Mutating a nanobody against ribosomal protein uL24

The target is the bacterial large ribosomal subunit protein uL24.

Target sequence: MSIPRIKKGDTVAAIAGVNAGKSGKVLQVVPAKGRVLVEGVNLGKKTLRKTQDTPQGGIVEKEKPMALSNVLLYCPECKKGVRTGRAQDGERRTRKCKSCGHAFDS

Starting nanobody, numbered sequentially along the chain: QVQLAETGGGLVQPGGARTLSCAASESISSFYRVGWYRQAPGKPRELVAEINIYGLTHYGDSLKGRFTISRDNAANTVNLQMNNLAPEDTALYYCNAARRAEPYRILYWGQGTQVTVSS

This is the structural model for those sequences.
Amino acid sequence: MSIPRIKKGDTVAAIAGVNAGKSGKVLQVVPAKGRVLVEGVNLGKKTLRKTQDTPQGGIVEKEKPMALSNVLLYCPECKKGVRTGRAQDGERRTRKCKSCGHAFDS
Amino acid sequence: QVQLAETGGGLVQPGGARTLSCAASESISSFYRVGWYRQAPGKPRELVAEINIYGLTHYGDSLKGRFTISRDNAANTVNLQMNNLAPEDTALYYCNAARRAEPYRILYWGQGTQVTVSS
Repeated sequence: MSIPRIKKGDTVAAIAGVNAGKSGKVLQVVPAKGRVLVEGVNLGKKTLRKTQDTPQGGIVEKEKPMALSNVLLYCPECKKGVRTGRAQDGERRTRKCKSCGHAFDS
Repeated sequence: QVQLAETGGGLVQPGGARTLSCAASESISSFYRVGWYRQAPGKPRELVAEINIYGLTHYGDSLKGRFTISRDNAANTVNLQMNNLAPEDTALYYCNAARRAEPYRILYWGQGTQVTVSS
């Protein structure tokens, strides 16, 4: 195990729950808790009242952490979350799409 | 103040097609995400389609691949192409956008445009 399955900056797709099929960029991985923050996925919403800090008020949203086990790396060629294998690129190990061979770590 | 304007609604025969457009009062590129929702009488509002600043799309489950969302940066619009329309697609269609404002995104809604598919 030399590279993580999912890392910050990856595009991932959710595979389970109410977020299934949604894709987004990984904002943060919390490995000790098995959690990930994904931009635009697993959104919490709330209504903000008008204040000095939020003069307009309104409905806002923000990402909530979700289980790492609920996401797969998004393959832009397959246009869906995919399982990955490992490949050798010189001395480096890289992640490849098992369906089409797309290299994620060029 | 951000304003969203929907166009393209109207009466359509079954099997017909329509393109809805959402225009914003500022550059569409300033929004993390723009999408379309719909609400039929007596039903909850549901997601139809959304597209984010990276071009990633997500579609509602009930659409059977008949709808396509796209961003037109030159026209400053987000468009929803609807094909093979059926009476169950009759609804008020709303544009929704999420503008970044740390630590939250602020959500904006248009007033909606009616699409009516004759039975």

All structures and binding effects described here were predicted by computation, and none was measured.

1. The first mutant changed Tyr32 to Phe in the nanobody's CDR1. The tyrosine lay against target Glu39 and Gly40 and hydrogen-bonded to the Glu39 backbone. The mutant ranked higher and became the best design so far. Phenylalanine kept both packing contacts, and binder Ile106 now met target Gln56. The ring apparently mattered more than its hydroxyl, which is costly to bury.

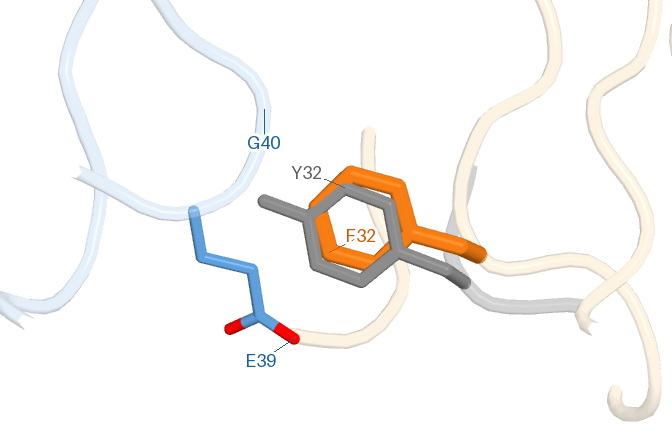
Tyr32 to Phe beside target Glu39 and Gly40, with the old side chain gray, the new one orange and target residues blue. Each close-up shows one of several predicted models, with close polar atoms joined by dashes; the text follows the consensus of the predictions, so the two can differ.

2. His58 to Trp replaced a CDR2 residue that touched target Gly21 and Lys22 and hydrogen-bonded to the Gly21 backbone. This mutation was expected to reduce affinity and was dropped. Tryptophan kept the packing but lost the hydrogen bond, and binder Ile106 left target Gln56. A new salt bridge from binder Glu50 to target Lys22 apparently did not compensate.

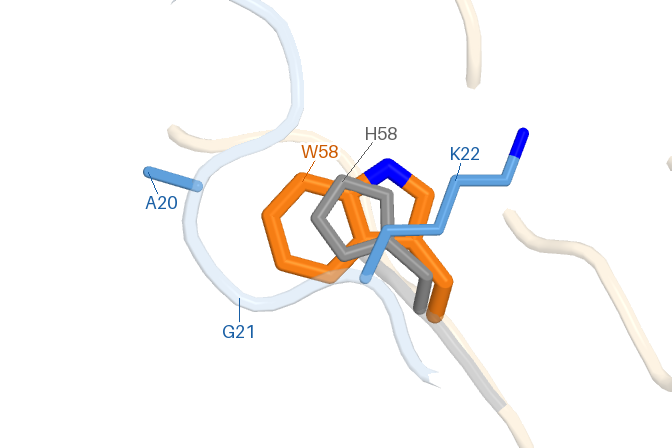
His58 to Trp near target Ala20, Gly21 and Lys22.

3. Leu107 to Tyr altered a CDR3 residue that rested on target Lys45, Ile59 and Glu61 and shared a backbone hydrogen bond with Ile59. The mutant ranked far lower. It could not be placed reliably on the target, so the cause is uncertain, but the larger ring may have disturbed the backbone pairing.

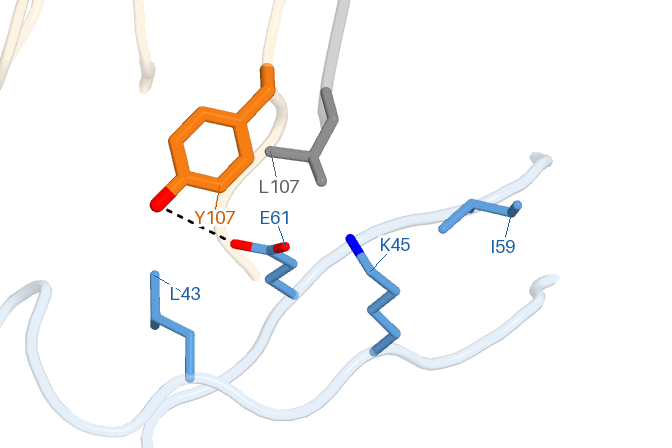
Leu107 to Tyr with target Leu43, Lys45, Ile59 and Glu61.

4. This mutant combined Asn52 to Tyr in CDR2 with Pro103 to Arg in CDR3. Asn52 only grazed target Ser23, while the Pro103 backbone hydrogen-bonded to target Lys62. The pair was far inferior by the score, and no dependable binding geometry emerged. Crowding at 52 or the loss of proline's rigidity could have been responsible.

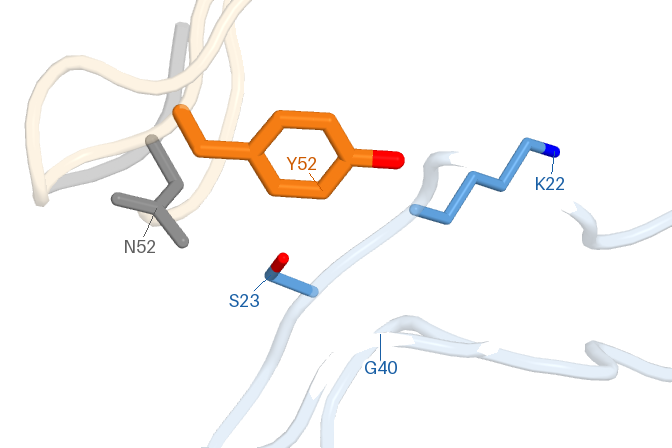
Asn52 to Tyr near target Lys22, Ser23 and Gly40.

5. Leu56 to Ile in CDR2 came with Arg100 to Asn in CDR3. The leucine contacted target Ser23 and Tyr74, and the arginine formed a salt bridge with target Glu39. A large drop in affinity was predicted, and the binding mode was unresolved. Neutral asparagine cannot form that bridge, though isoleucine's different branching may also have hurt.

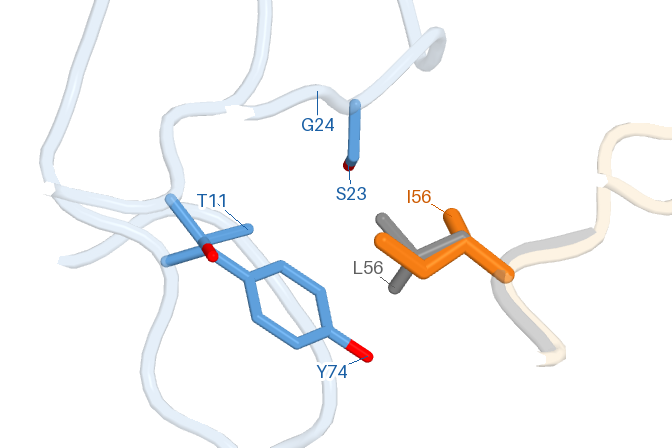
Leu56 to Ile, overlaid on the earlier design's pose, with target Thr11, Ser23, Gly24 and Tyr74.

6. Leu56 to Phe was paired with Arg105 to Leu in CDR3. Leu56 lay against target Ser23 and Tyr74. Arg105 formed salt bridges with target Glu61 and Glu63, and also packed against Glu61 and paired with its backbone. Superior by the score, this mutant became the best design so far. Phe56 additionally reached target Thr11, while Leu105 gave up the salt bridges, kept the backbone bond and met target Leu43. Binder Arg100 took over the bridge to Glu63. Binder Pro103 and Ile106 gained packing, whereas His58 lost target Gly21 and Leu107 lost target Lys45. Added nonpolar contact plausibly helped, but neither mutation was tested alone.

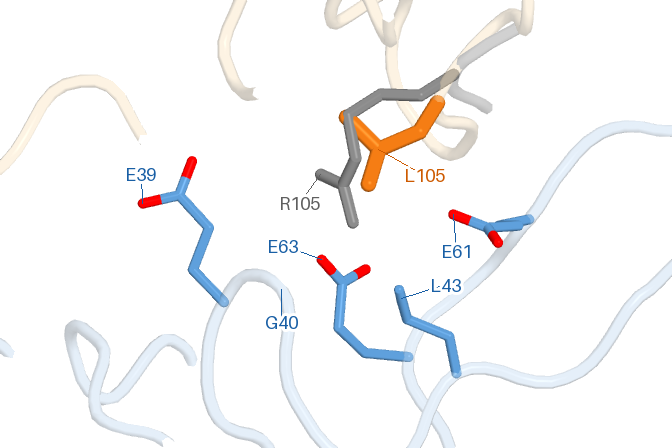
Arg105 to Leu among target Glu39, Gly40, Leu43, Glu61 and Glu63.

7. Phe56 to Met and Leu105 to Tyr replaced the residues touching target Thr11, Ser23 and Tyr74, and target Leu43 and Glu61, respectively. The mutant ranked lower than the best design so far. Tyr105 added hydrogen bonds to target Glu63 and the Gly40 backbone, but Met56 missed Tyr74 and binder Arg100 lost its bridge to target Glu39. Those losses may have outweighed the gains.

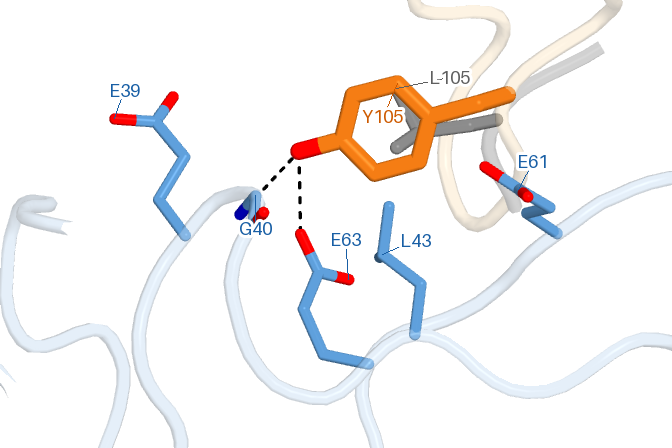
Leu105 to Tyr among target Glu39, Gly40, Leu43, Glu61 and Glu63.

8. Asn52 to Gln lengthened the side chain skimming target Ser23, and Leu105 to Val shortened the one against target Leu43 and Glu61. Together they were expected to reduce affinity sharply. Gln52 remained marginal, and Val105 kept the backbone bond but no longer packed against Glu61. Binder Arg33 traded its Glu61 salt bridge for a hydrogen bond to the target Gly40 backbone. Valine may have been too short, although glutamine could share the blame.

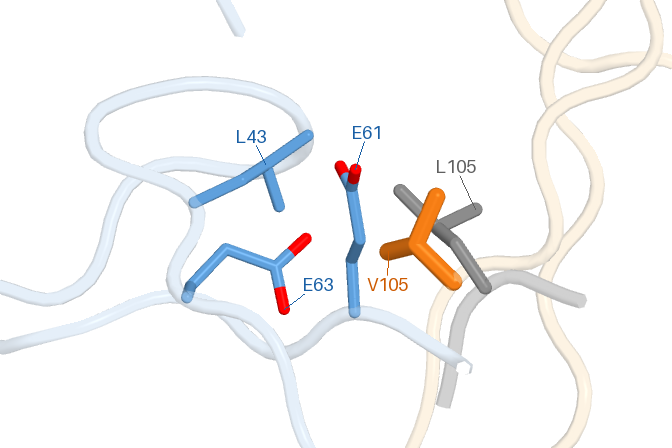
Leu105 to Val beside target Leu43, Glu61 and Glu63.

9. Asn52 to Asp put a negative charge where the binder made only glancing contact with target Ser23. The rank was essentially unchanged, and the mutation was not kept. Aspartate touched Ser23 just as lightly, suggesting that this edge position tolerated charge in a side chain of similar size.

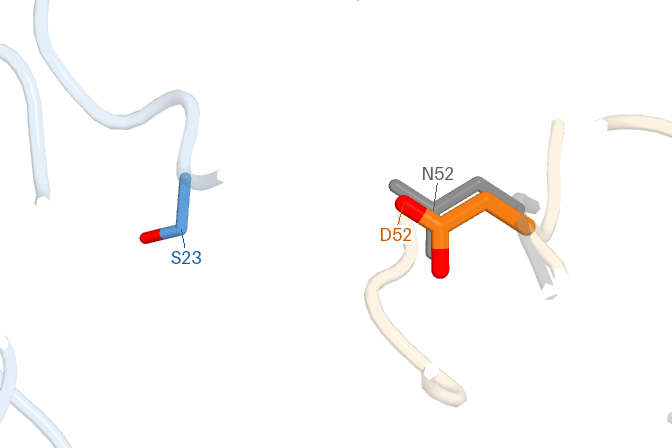
Asn52 to Asp next to target Ser23.

10. Phe31 to Leu changed a CDR1 residue with no consistent target contact. By the score the mutant was equivalent, so Phe31 stayed. Leucine did not engage the target either, which probably explains the tie.

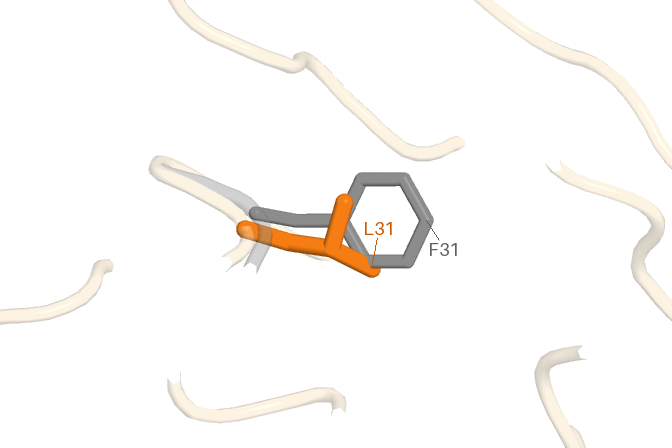
Phe31 to Leu, with no target residue close enough to draw.

11. Ile53 to Val in CDR2 and Ala101 to Glu in CDR3 involved two residues without lasting target contacts. No appreciable change in affinity was predicted, and neither was carried forward. Both replacements also stayed clear of the target, so even the new charge seemingly had little to act on.

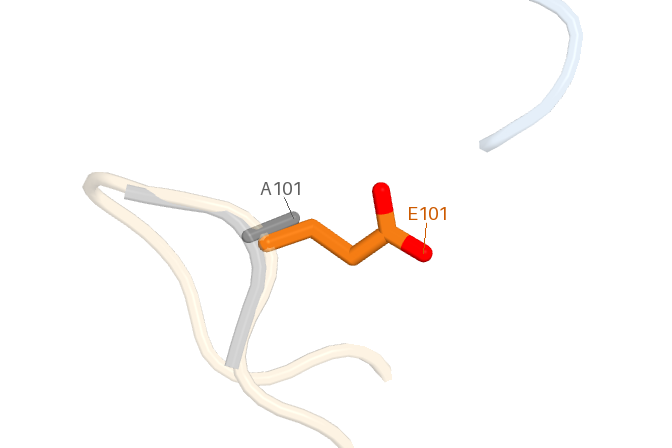
Ala101 to Glu, with no target residue within drawing range.

12. Asn52 to Asp, at the fringe near target Ser23, returned alongside Ile106 to Arg in CDR3, where isoleucine lay against target Val60. The mutant ranked about level and was set aside. Asp52 still grazed Ser23, Arg106 only brushed target Gln56, Gly57 and Val60, and binder Pro103 lost its packing against target Lys62. These contacts appeared to matter little.

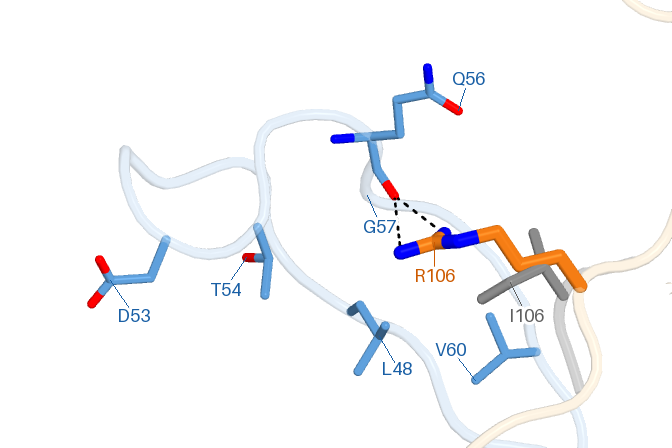
Ile106 to Arg near target Leu48, Asp53, Thr54, Gln56, Gly57 and Val60.

13. Tyr54 to Asp in CDR2 accompanied Leu105 to Trp. The tyrosine leaned on target Lys25 and hydrogen-bonded to target Glu39, while the leucine touched target Leu43 and Glu61. The result was far inferior by the score. Trp105 spread onto target Glu39, Gly40 and Glu63, but Asp54 held no stable contact. Binder Arg33 again lost its Glu61 bridge, and Phe32 and Phe56 lost some packing. Removing the tyrosine, placing an acid near Glu39 and crowding by tryptophan were all possible causes.

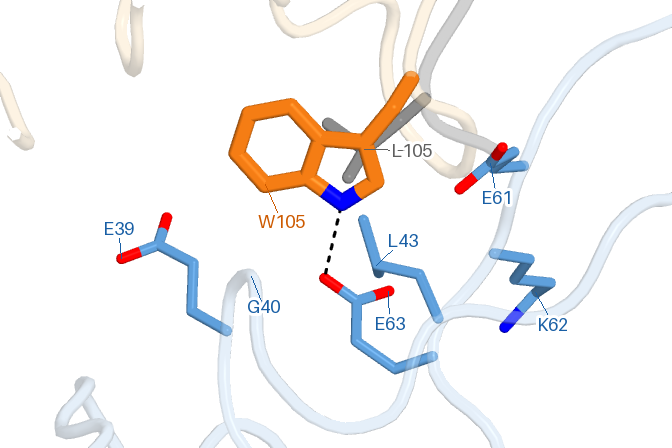
Leu105 to Trp among target Glu39, Gly40, Leu43, Glu61, Lys62 and Glu63.

14. Tyr104 to Pro replaced a CDR3 ring that contacted target Lys46, Leu48, Val60 and Lys62 and hydrogen-bonded to Lys46. This mutant ranked lower. Proline retained only Val60, probably because it was too small to cover the leucine and the nonpolar stems of the lysines.

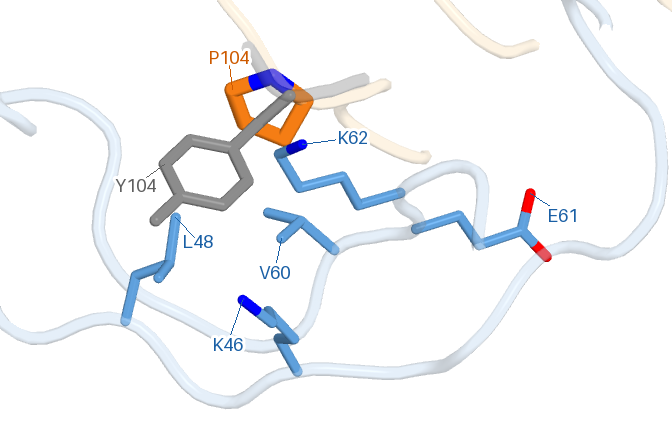
Tyr104 to Pro with target Lys46, Leu48, Val60, Glu61 and Lys62.

15. Ala101 to Glu, at a position clear of the target, was combined with Ile106 to Arg, at the contact with target Val60. Predicted affinity stayed about the same, and neither mutation was adopted. Glu101 found no partner, while Arg106 exchanged the Val60 contact for a hydrogen bond to the target Gly57 backbone, apparently an even trade.

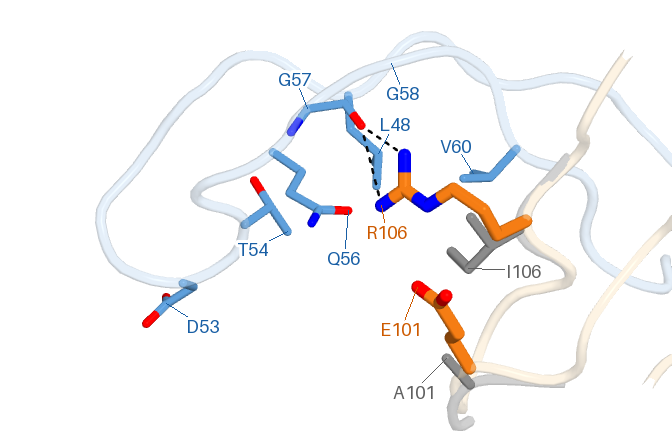
Ile106 to Arg and Ala101 to Glu, with target Leu48, Asp53, Thr54, Gln56, Gly57, Gly58 and Val60.

16. Leu105 to Val and Leu107 to Ile changed two residues that both touched target Glu61, with Leu105 also reaching target Leu43. The mutant ranked far lower. Both replacements still met Glu61, but Val105 missed Leu43. Binder Arg33 lost its Glu61 bridge and Tyr54 its hydrogen bond to target Glu39, although His58 regained target Gly21. Branching close to the backbone may have fitted poorly here.

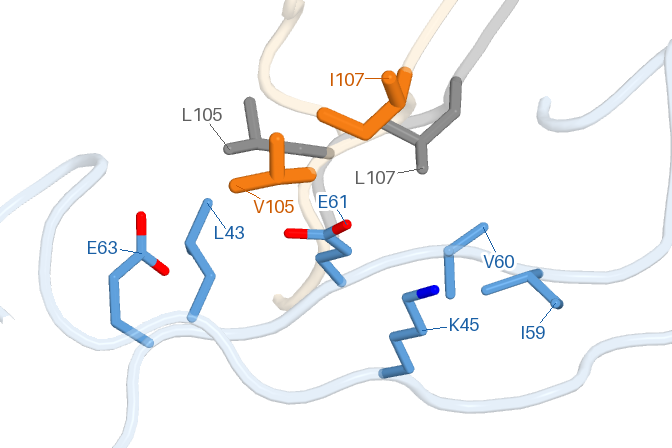
Leu105 to Val and Leu107 to Ile, with target Leu43, Lys45, Ile59, Val60, Glu61 and Glu63.

The best design overall was mutant 6, carrying Tyr32 to Phe, Leu56 to Phe and Arg105 to Leu. It ranked far higher than the starting nanobody, and its interface was predicted with moderate confidence.

Final sequence: QVQLAETGGGLVQPGGARTLSCAASESISSFFRVGWYRQAPGKPRELVAEINIYGFTHYGDSLKGRFTISRDNAANTVNLQMNNLAPEDTALYYCNAARRAEPYLILYWGQGTQVTVSS

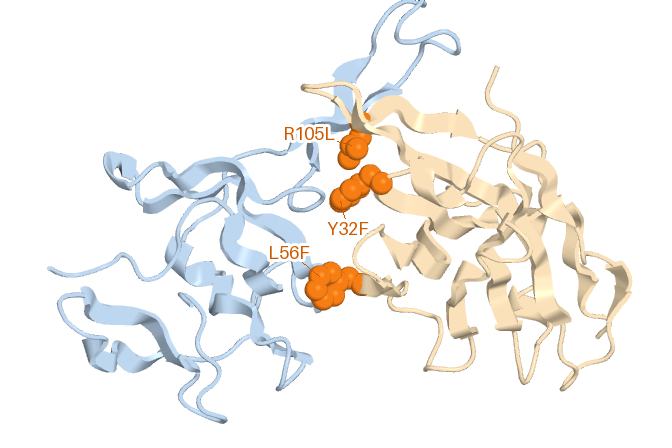
The final complex, with the target pale blue, the binder pale orange and side chains that differ from the start as orange spheres.

For this target, the predictions favored a CDR3 lying along the strand around target Glu61, with a broad aromatic side chain at binder position 104 and leucines at 105 and 107. Binder Arg33 and Arg100 supplied positive charge for target Glu61, Glu39 and Glu63. Elsewhere, the favored residues were Phe32 against target Glu39 and Gly40, Tyr54 by target Lys25 and Glu39, Phe56 by target Thr11, Ser23 and Tyr74, and His58 at target Lys22. The evidence for positions 54, 56, 100 and 105 came only from paired mutations, and 33 was never varied.

The predictions argued against Trp58, Pro104 and Tyr107, and, less directly, against valine or large rings at 105 and longer side chains at 52. Mutants that lost an arginine salt bridge to target Glu39 or the Arg33 bridge to Glu61 ranked lower, even when they gained other contacts. The mutations tried at binder positions 31, 53, 101 and 106 made little predicted difference.